The target was a CheW-like domain-containing protein from Erythrobacteraceae.

Target sequence: MTGDLFLVAEIGGRTVAVPAADVASVSELEKTTAVPGAPEWIEGIGTQRSRALTVIDACKAIGIEGPDDGQVPDARCIVFVCEGHQYALRCDRILDVTPAESLSGEAPKGLGALWLTATAGVVETAFGPALRLDLPACVAGPDRIAA

Starting minibinder sequence: MSKEKRDLKDVYINLYLQAYKGNLEKKKEAAKAFIKLYDFILENVELSKENFKELKKRKKEFEKELDKYLKSEDEEEVEEFIDRLVKAIRRVMN

In silico complex, binder last:
């Protein structure tokens, strides 16, 4: 019974869950090179075993404030594919891969529009309630709420 | 701060992802790798005497079962075996 498996992480001080089906791997990138003119949430291009990946700053992609000064993001990234392109999501910490239960019900009170549009539900995990992260929203970046 | 603990967690995470997402042959590879991970835990992680004995016993039992699942053509059966392997690890690592 391997149904609801999630990768659990922290982004902007919140616990998030990413369906394991959406994750290709968890990996530390070999190097990351900034791309002039790229949108602000695009950290640059990274490499993994000679493959290029677009590296996304998760907090900037969602449009929220990053961690406190001096806090170093996780060296590992969440590697995923969206619309045929490879991405790596840079987050605060990657915690675990674990079975967890999707919850029906309302989103937490006070969750702003930026989190709401980046979230596809709530998951109860061993680390407590987690926001189910929508990876395409992270690719789209903070302007996704415009219009 | 232990590099071995971080390396252990990375291996565990990616093996579990492989077991979940992979085809039948990738799931079998993951099962074999999880059993090898038992050796790493027994050699490098500080466990209580009771947990050490339990994990060592479970490793031997899973090794005897492994040939059955390597010959299996039932993907769900192999997945259930992997769930048992993971559960035993999680019990002693918590």
């Amino acid at each position: 019974m391997t149904g609801d498996l999630f990768l659990v992480a922290e982004i902007g001080g919140r616990t998030v869950a990413v369906p394991a089906a959406d994750v290709a791997s968890v990996s530390e990138l070999e190097k990351t090179t900034a791309v002039p003119g790229a949108p602000e949430w695009i950290e640059g291009i990274g490499t993994q075993r000679s493959r290029a990946l677009t590296v996304i700053d998760a907090c900037k992609a969602i449009g929220i404030e990053g961690p406190d000064d001096g806090q170093v993001p996780d060296a590992r990234c969440i590697v995923f594919v969206c619309e045929g392109h490879q991405y790596a999501l840079r987050c605060d910490r990657i915690l675990d891969v674990t079975p967890a239960e999707s919850l029906s019900g309302e989103a937490p009170k006070g969750l702003g529009a930026l989190w709401l549009t980046a979230t596809a539900g709530v998951v109860e995990t061993a680390f407590g309630p987690a926001l189910r992260l929508d990876l395409p929203a992270c690719v789209a970046g903070p302007d996704r709420i415009a219009a | 701060m232990s590099k071995e603990k971080r390396d252990l967690k990375d291996v565990y995470i990616n093996l579990y992802l492989q077991a979940y997402k992979g085809n039948l042959e990738k799931k079998k590879e993951a099962a074999k790798a999880f059993i090898k991970l038992y050796d790493f835990i027994l050699e490098n992680v500080e466990l209580s005497k009771e947990n050490f004995k339990e994990l060592k016993k479970r490793k031997k039992e899973f090794e005897k079962e492994l040939d059955k699942y390597l010959k299996s053509e039932d993907e769900e059966e192999v997945e259930e075996f992997i769930d048992r392997l993971v559960k035993a690890i999680r019990r002693v690592m918590n």

All structures and binding outcomes described here were computed predictions, not measurements.

The first mutant examined combined Asp7 to Lys with Lys36 to Asp in the binder, and its predicted binding was enhanced. Neither position, in helices 1 and 2 respectively, held a steady target contact before or after. Nearby, binder Lys9 gained a hydrogen bond to the backbone of target Ile94, and binder Arg6 came against target Arg76 despite their like charges. The benefit may have been indirect and could not be assigned to either substitution. This mutant became the template, the design on which further substitutions were made and against which they were compared.

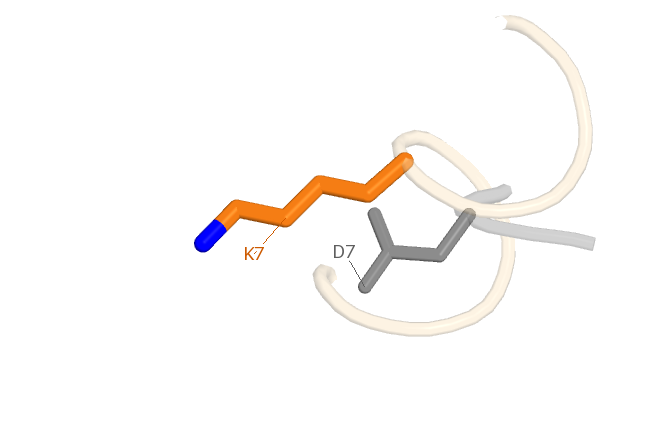
Asp7 to Lys, with the old side chain gray and the new one orange; target residues, blue in close-ups, were too distant to be drawn. In every panel, a dashed line is a polar contact in that particular model; the text follows the consensus of the predictions, so the two can differ.

Incorporating Ala19 to Glu and Ile82 to Pro was predicted to reduce affinity greatly. Neither original residue had steadily touched the target, yet the mutant could not be placed on it reliably. Proline lacks the amide hydrogen that helices depend on and may have distorted helix 4, although the new charge in helix 1 could also have contributed.

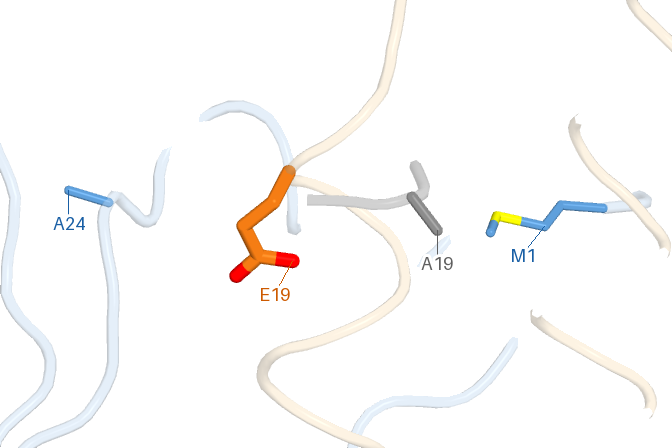
Ala19 to Glu, overlaid on the template's pose, with target Met1 and Ala24.

For Asn14 to Tyr, in helix 1, the computed consequence was far weaker binding. The asparagine had rested against target Ser25 and hydrogen-bonded to the backbone of target Val26, whereas the mutant had no well-defined binding mode. A bulky ring probably could not fit where a short amide had met the target's main chain.

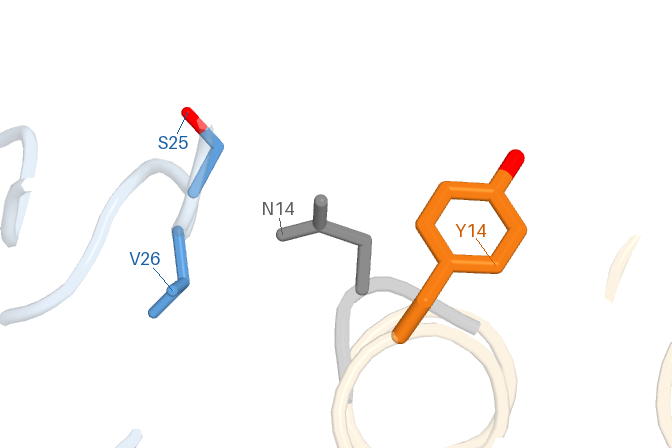
Asn14 to Tyr, with target Ser25 and Val26.

We estimated that Leu17 to Pro together with Lys21 to Arg sharply diminished binding. In helix 1 of the template, Leu17 had nestled among target Ala20, Val23, Ser25 and Val97, while Lys21 had touched target Ala21 and hydrogen-bonded to the backbone of target Val23. The mutant's placement was uncertain. Proline plausibly removed hydrophobic contact and bent the helix, but its effect was not separated from that of the arginine.

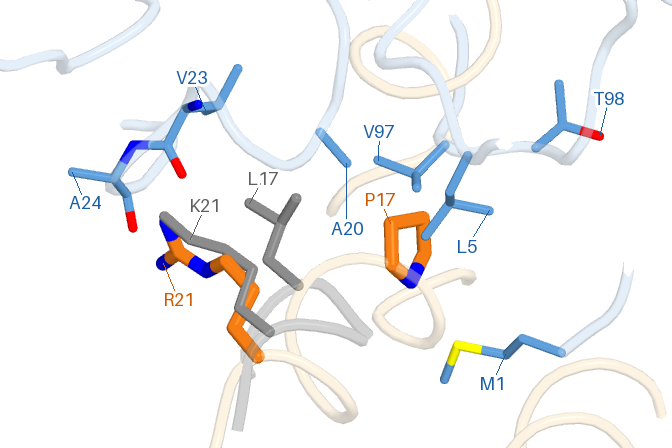
Leu17 to Pro and Lys21 to Arg, overlaid on the template's pose, with target residues including Ala20, Val23 and Val97.

Leu17 to Tyr was examined alongside Glu79 to Asn, and predicted binding was greatly diminished. No reliable bound arrangement emerged. Binder Glu79, in helix 4, had only grazed target Met1, which made position 17 the likelier cause, though an unproven one. The largely nonpolar patch that accommodated leucine may not have suited a larger, rigid side chain ending in a hydroxyl.

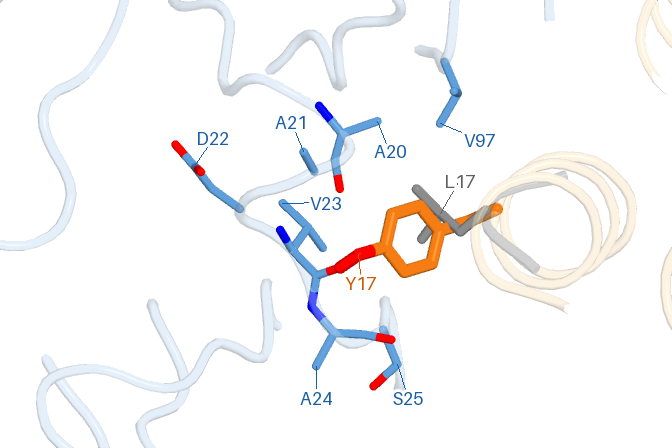
Leu17 to Tyr, with target residues including Ala20, Val23, Ser25 and Val97.

Introducing Asn14 to Met was expected to lower affinity severely. The position of this mutant on the target was also unresolved. Methionine is flexible but cannot donate a side-chain hydrogen bond like the one asparagine could offer the backbone of target Val26. Taken with the tyrosine result, this suggested that the site needed a short polar group.

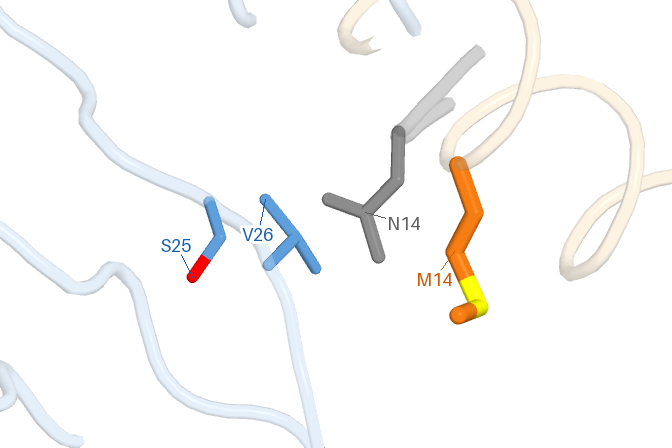
Asn14 to Met, with target Ser25 and Val26.

With Lys21 to Gln, modelled binding worsened. The lysine's contacts with target Ala21 and the Val23 backbone gave way to a complex too uncertain to interpret. Glutamine can donate hydrogen bonds but is shorter and neutral, so lysine's reach or charge may have mattered.

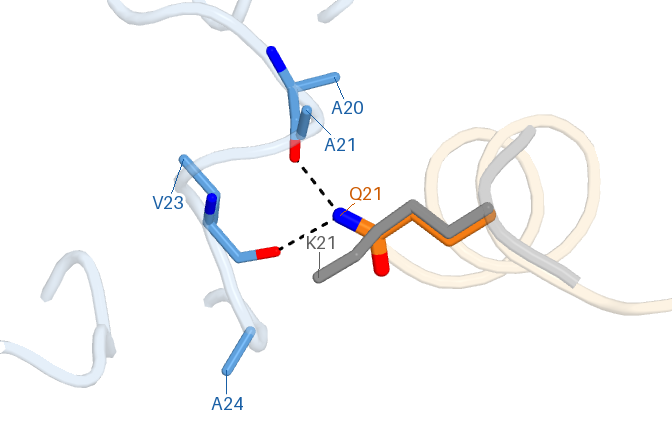
Lys21 to Gln, with target Ala20, Ala21, Val23 and Ala24.

Our calculations indicated that Glu43 to Lys with Glu79 to Asp boosted binding. Binder position 43, in helix 2, had no lasting target contact in either form, and shortening residue 79 removed its glancing contact with target Met1. Binder Tyr12 now lay against target Asp96, while binder Lys9 lost its backbone hydrogen bond to target Ile94 and its packing against target Leu95. These mixed changes did not clearly explain the gain. Both substitutions were carried into the template.

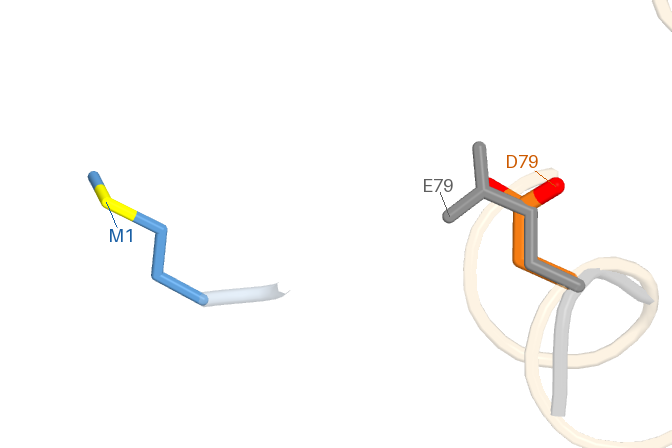
Glu79 to Asp, with target Met1.

Phe40 to Lys was examined next, and it enhanced predicted binding. Neither side chain at this helix 2 position steadily engaged the target, so the contacts offered no explanation. Exchanging an aromatic ring for a charged group may have acted through the binder's own fold or overall charge. The substitution was retained in the template.

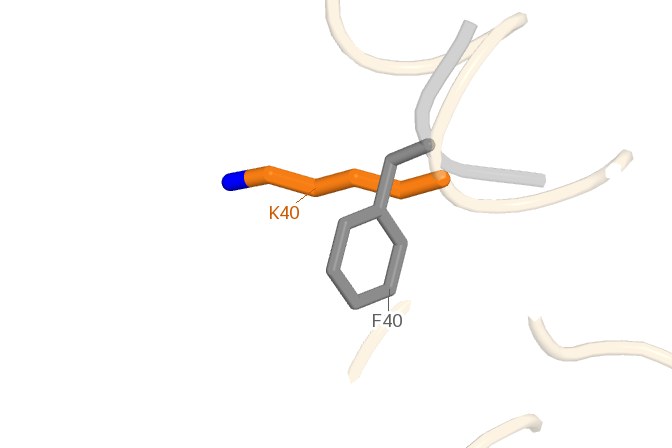
Phe40 to Lys, with no target residue near enough to be drawn.

Incorporating Arg6 to Lys and Tyr20 to His, both in helix 1, was predicted to reduce affinity sharply. Binder Arg6 had formed a salt bridge with target Asp74 and lain alongside target Arg76; lysine kept neither interaction. Binder His20 still met target Leu5 and Ala20, though with a smaller, more polar ring. Elsewhere, binder Asn14 gained packing against target Val26 as binder Asp10 lost it, and binder Gln18 gained a hydrogen bond to the backbone of target Ala24. The lost arginine contacts, poorer nonpolar coverage or both could have been responsible.

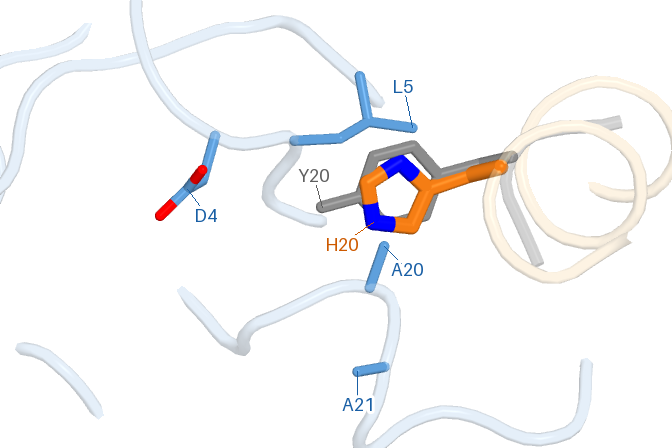
Tyr20 to His, with target Asp4, Leu5, Ala20 and Ala21.

In the case of Tyr38 to Met, computed binding held at about the same level. Neither residue made a persistent target contact, consistent with a position contributing little to the interface. The template kept its tyrosine.

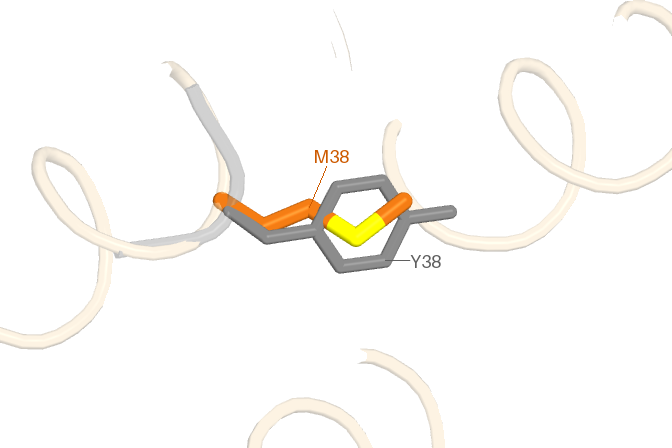
Tyr38 to Met, with no target residue near enough to be drawn.

We estimated that Lys9 to Tyr, in helix 1, greatly diminished binding. The tyrosine preserved the hydrogen bond to the backbone of target Leu95 and added one to target Asp96. However, binder Tyr12 lost its own bond to Asp96, and binder Arg6 and Asp10 lost packing against target Arg76 and Val26, respectively. Removing a positive charge near an aspartate and unsettling neighboring residues apparently outweighed the new bond.

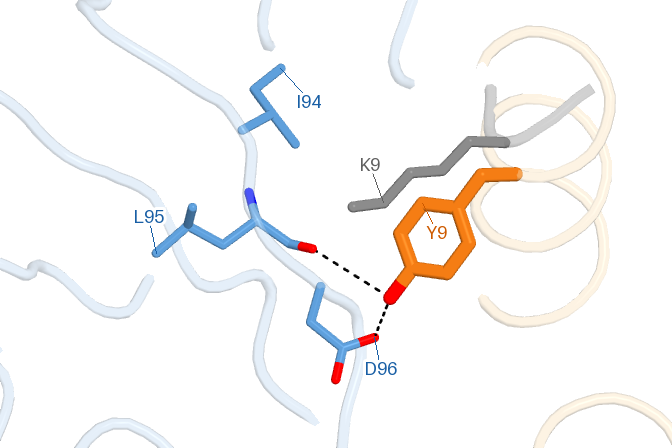
Lys9 to Tyr, with target Ile94, Leu95 and Asp96.

The helix 4 substitutions Asp83 to Arg and Arg90 to Tyr were examined together, and predicted binding was diminished. Binder Asp83 had hydrogen-bonded to the backbone of target Met1, whereas arginine there found no steady partner. Binder Arg90 had formed a salt bridge with target Asp96 and bonded to the backbone of target Val97; tyrosine merely brushed Asp96. Binder Arg6 also lost its salt bridge to target Asp74 and its contact with target Arg76, although binder Lys21 gained contact with target Ala20. The lost polar pairings probably explained the decline, but neither substitution was tested alone.

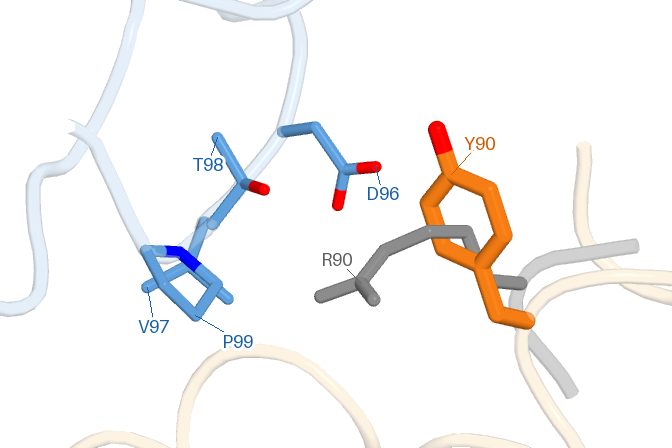
Arg90 to Tyr, with target Asp96, Val97, Thr98 and Pro99.

Introducing Lys21 to Leu with Asp79 to Lys was expected to cut affinity severely. In the current template, Lys21 bonded to the backbone of target Val23 and Asp79 had come to rest against target Met1; the mutant had no dependable placement. Leucine's side chain cannot form that hydrogen bond, which fitted the preference for lysine inferred earlier, although the charge reversal at position 79 may have shared responsibility.

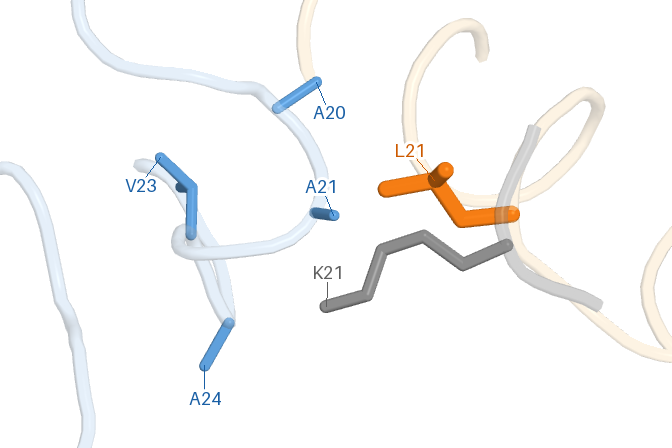
Lys21 to Leu, with target Ala20, Ala21, Val23 and Ala24.

For Tyr16 to Phe, in helix 1, the modelled consequence was much poorer binding. The ring stayed against target Leu5 and Val97 and additionally reached target Met1. Farther along the helix, binder Arg6 lost its salt bridge to target Asp74, and binder Asp10 lost contact with target Val26. The missing hydroxyl had shown no hydrogen bond to the target, so local contacts did not explain so large a loss; a shift in the seating of the helix was one possibility.

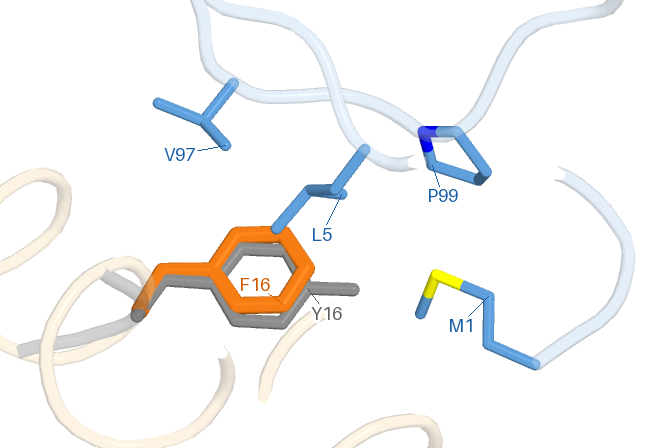
Tyr16 to Phe, with target Met1, Leu5, Val97 and Pro99.

The best design overall carried Asp7 to Lys, Lys36 to Asp, Phe40 to Lys, Glu43 to Lys and Glu79 to Asp. It was predicted to bind far better than the starting design, with a confidently modelled interface.

Final sequence: MSKEKRKLKDVYINLYLQAYKGNLEKKKEAAKAFIDLYDKILKNVELSKENFKELKKRKKEFEKELDKYLKSEDEEEVDEFIDRLVKAIRRVMN

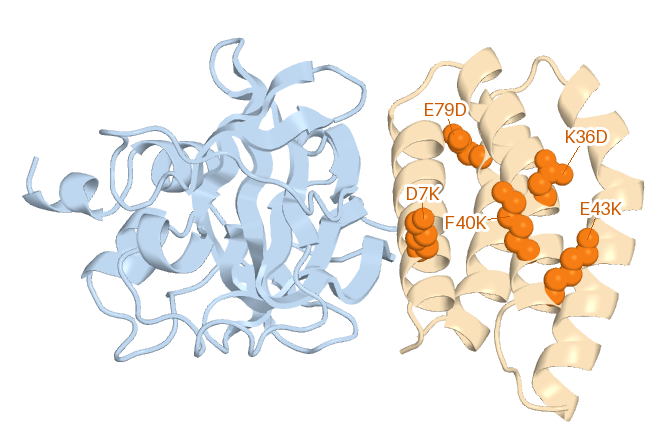
The final complex, with the target pale blue, the binder pale orange and side chains differing from the start shown as orange spheres.

Overall, the predictions favored an interface carried by binder helix 1. Its nonpolar center placed aliphatic Ile13 (never varied) and Leu17 over target Val23, Val26 and Val97, with Tyr16 and Tyr20 against target Leu5. Around it, they favored side chains able to bond to the target backbone: a short amide at position 14 and lysines at 9 and 21. Salt bridges linked binder Arg6, Asp10 and Arg90 to target Asp74, Arg76 and Asp96, respectively, and binder Asp83 held target Met1, although none of these binder residues was tested alone. The predictions disfavored tyrosine or methionine at 14, tyrosine at 9, glutamine at 21 and even phenylalanine at 16, as well as mutants that replaced Leu17 or put proline in a helix. They favored keeping the contact face intact and varying positions at its edge or outside it, where all the predicted gains arose.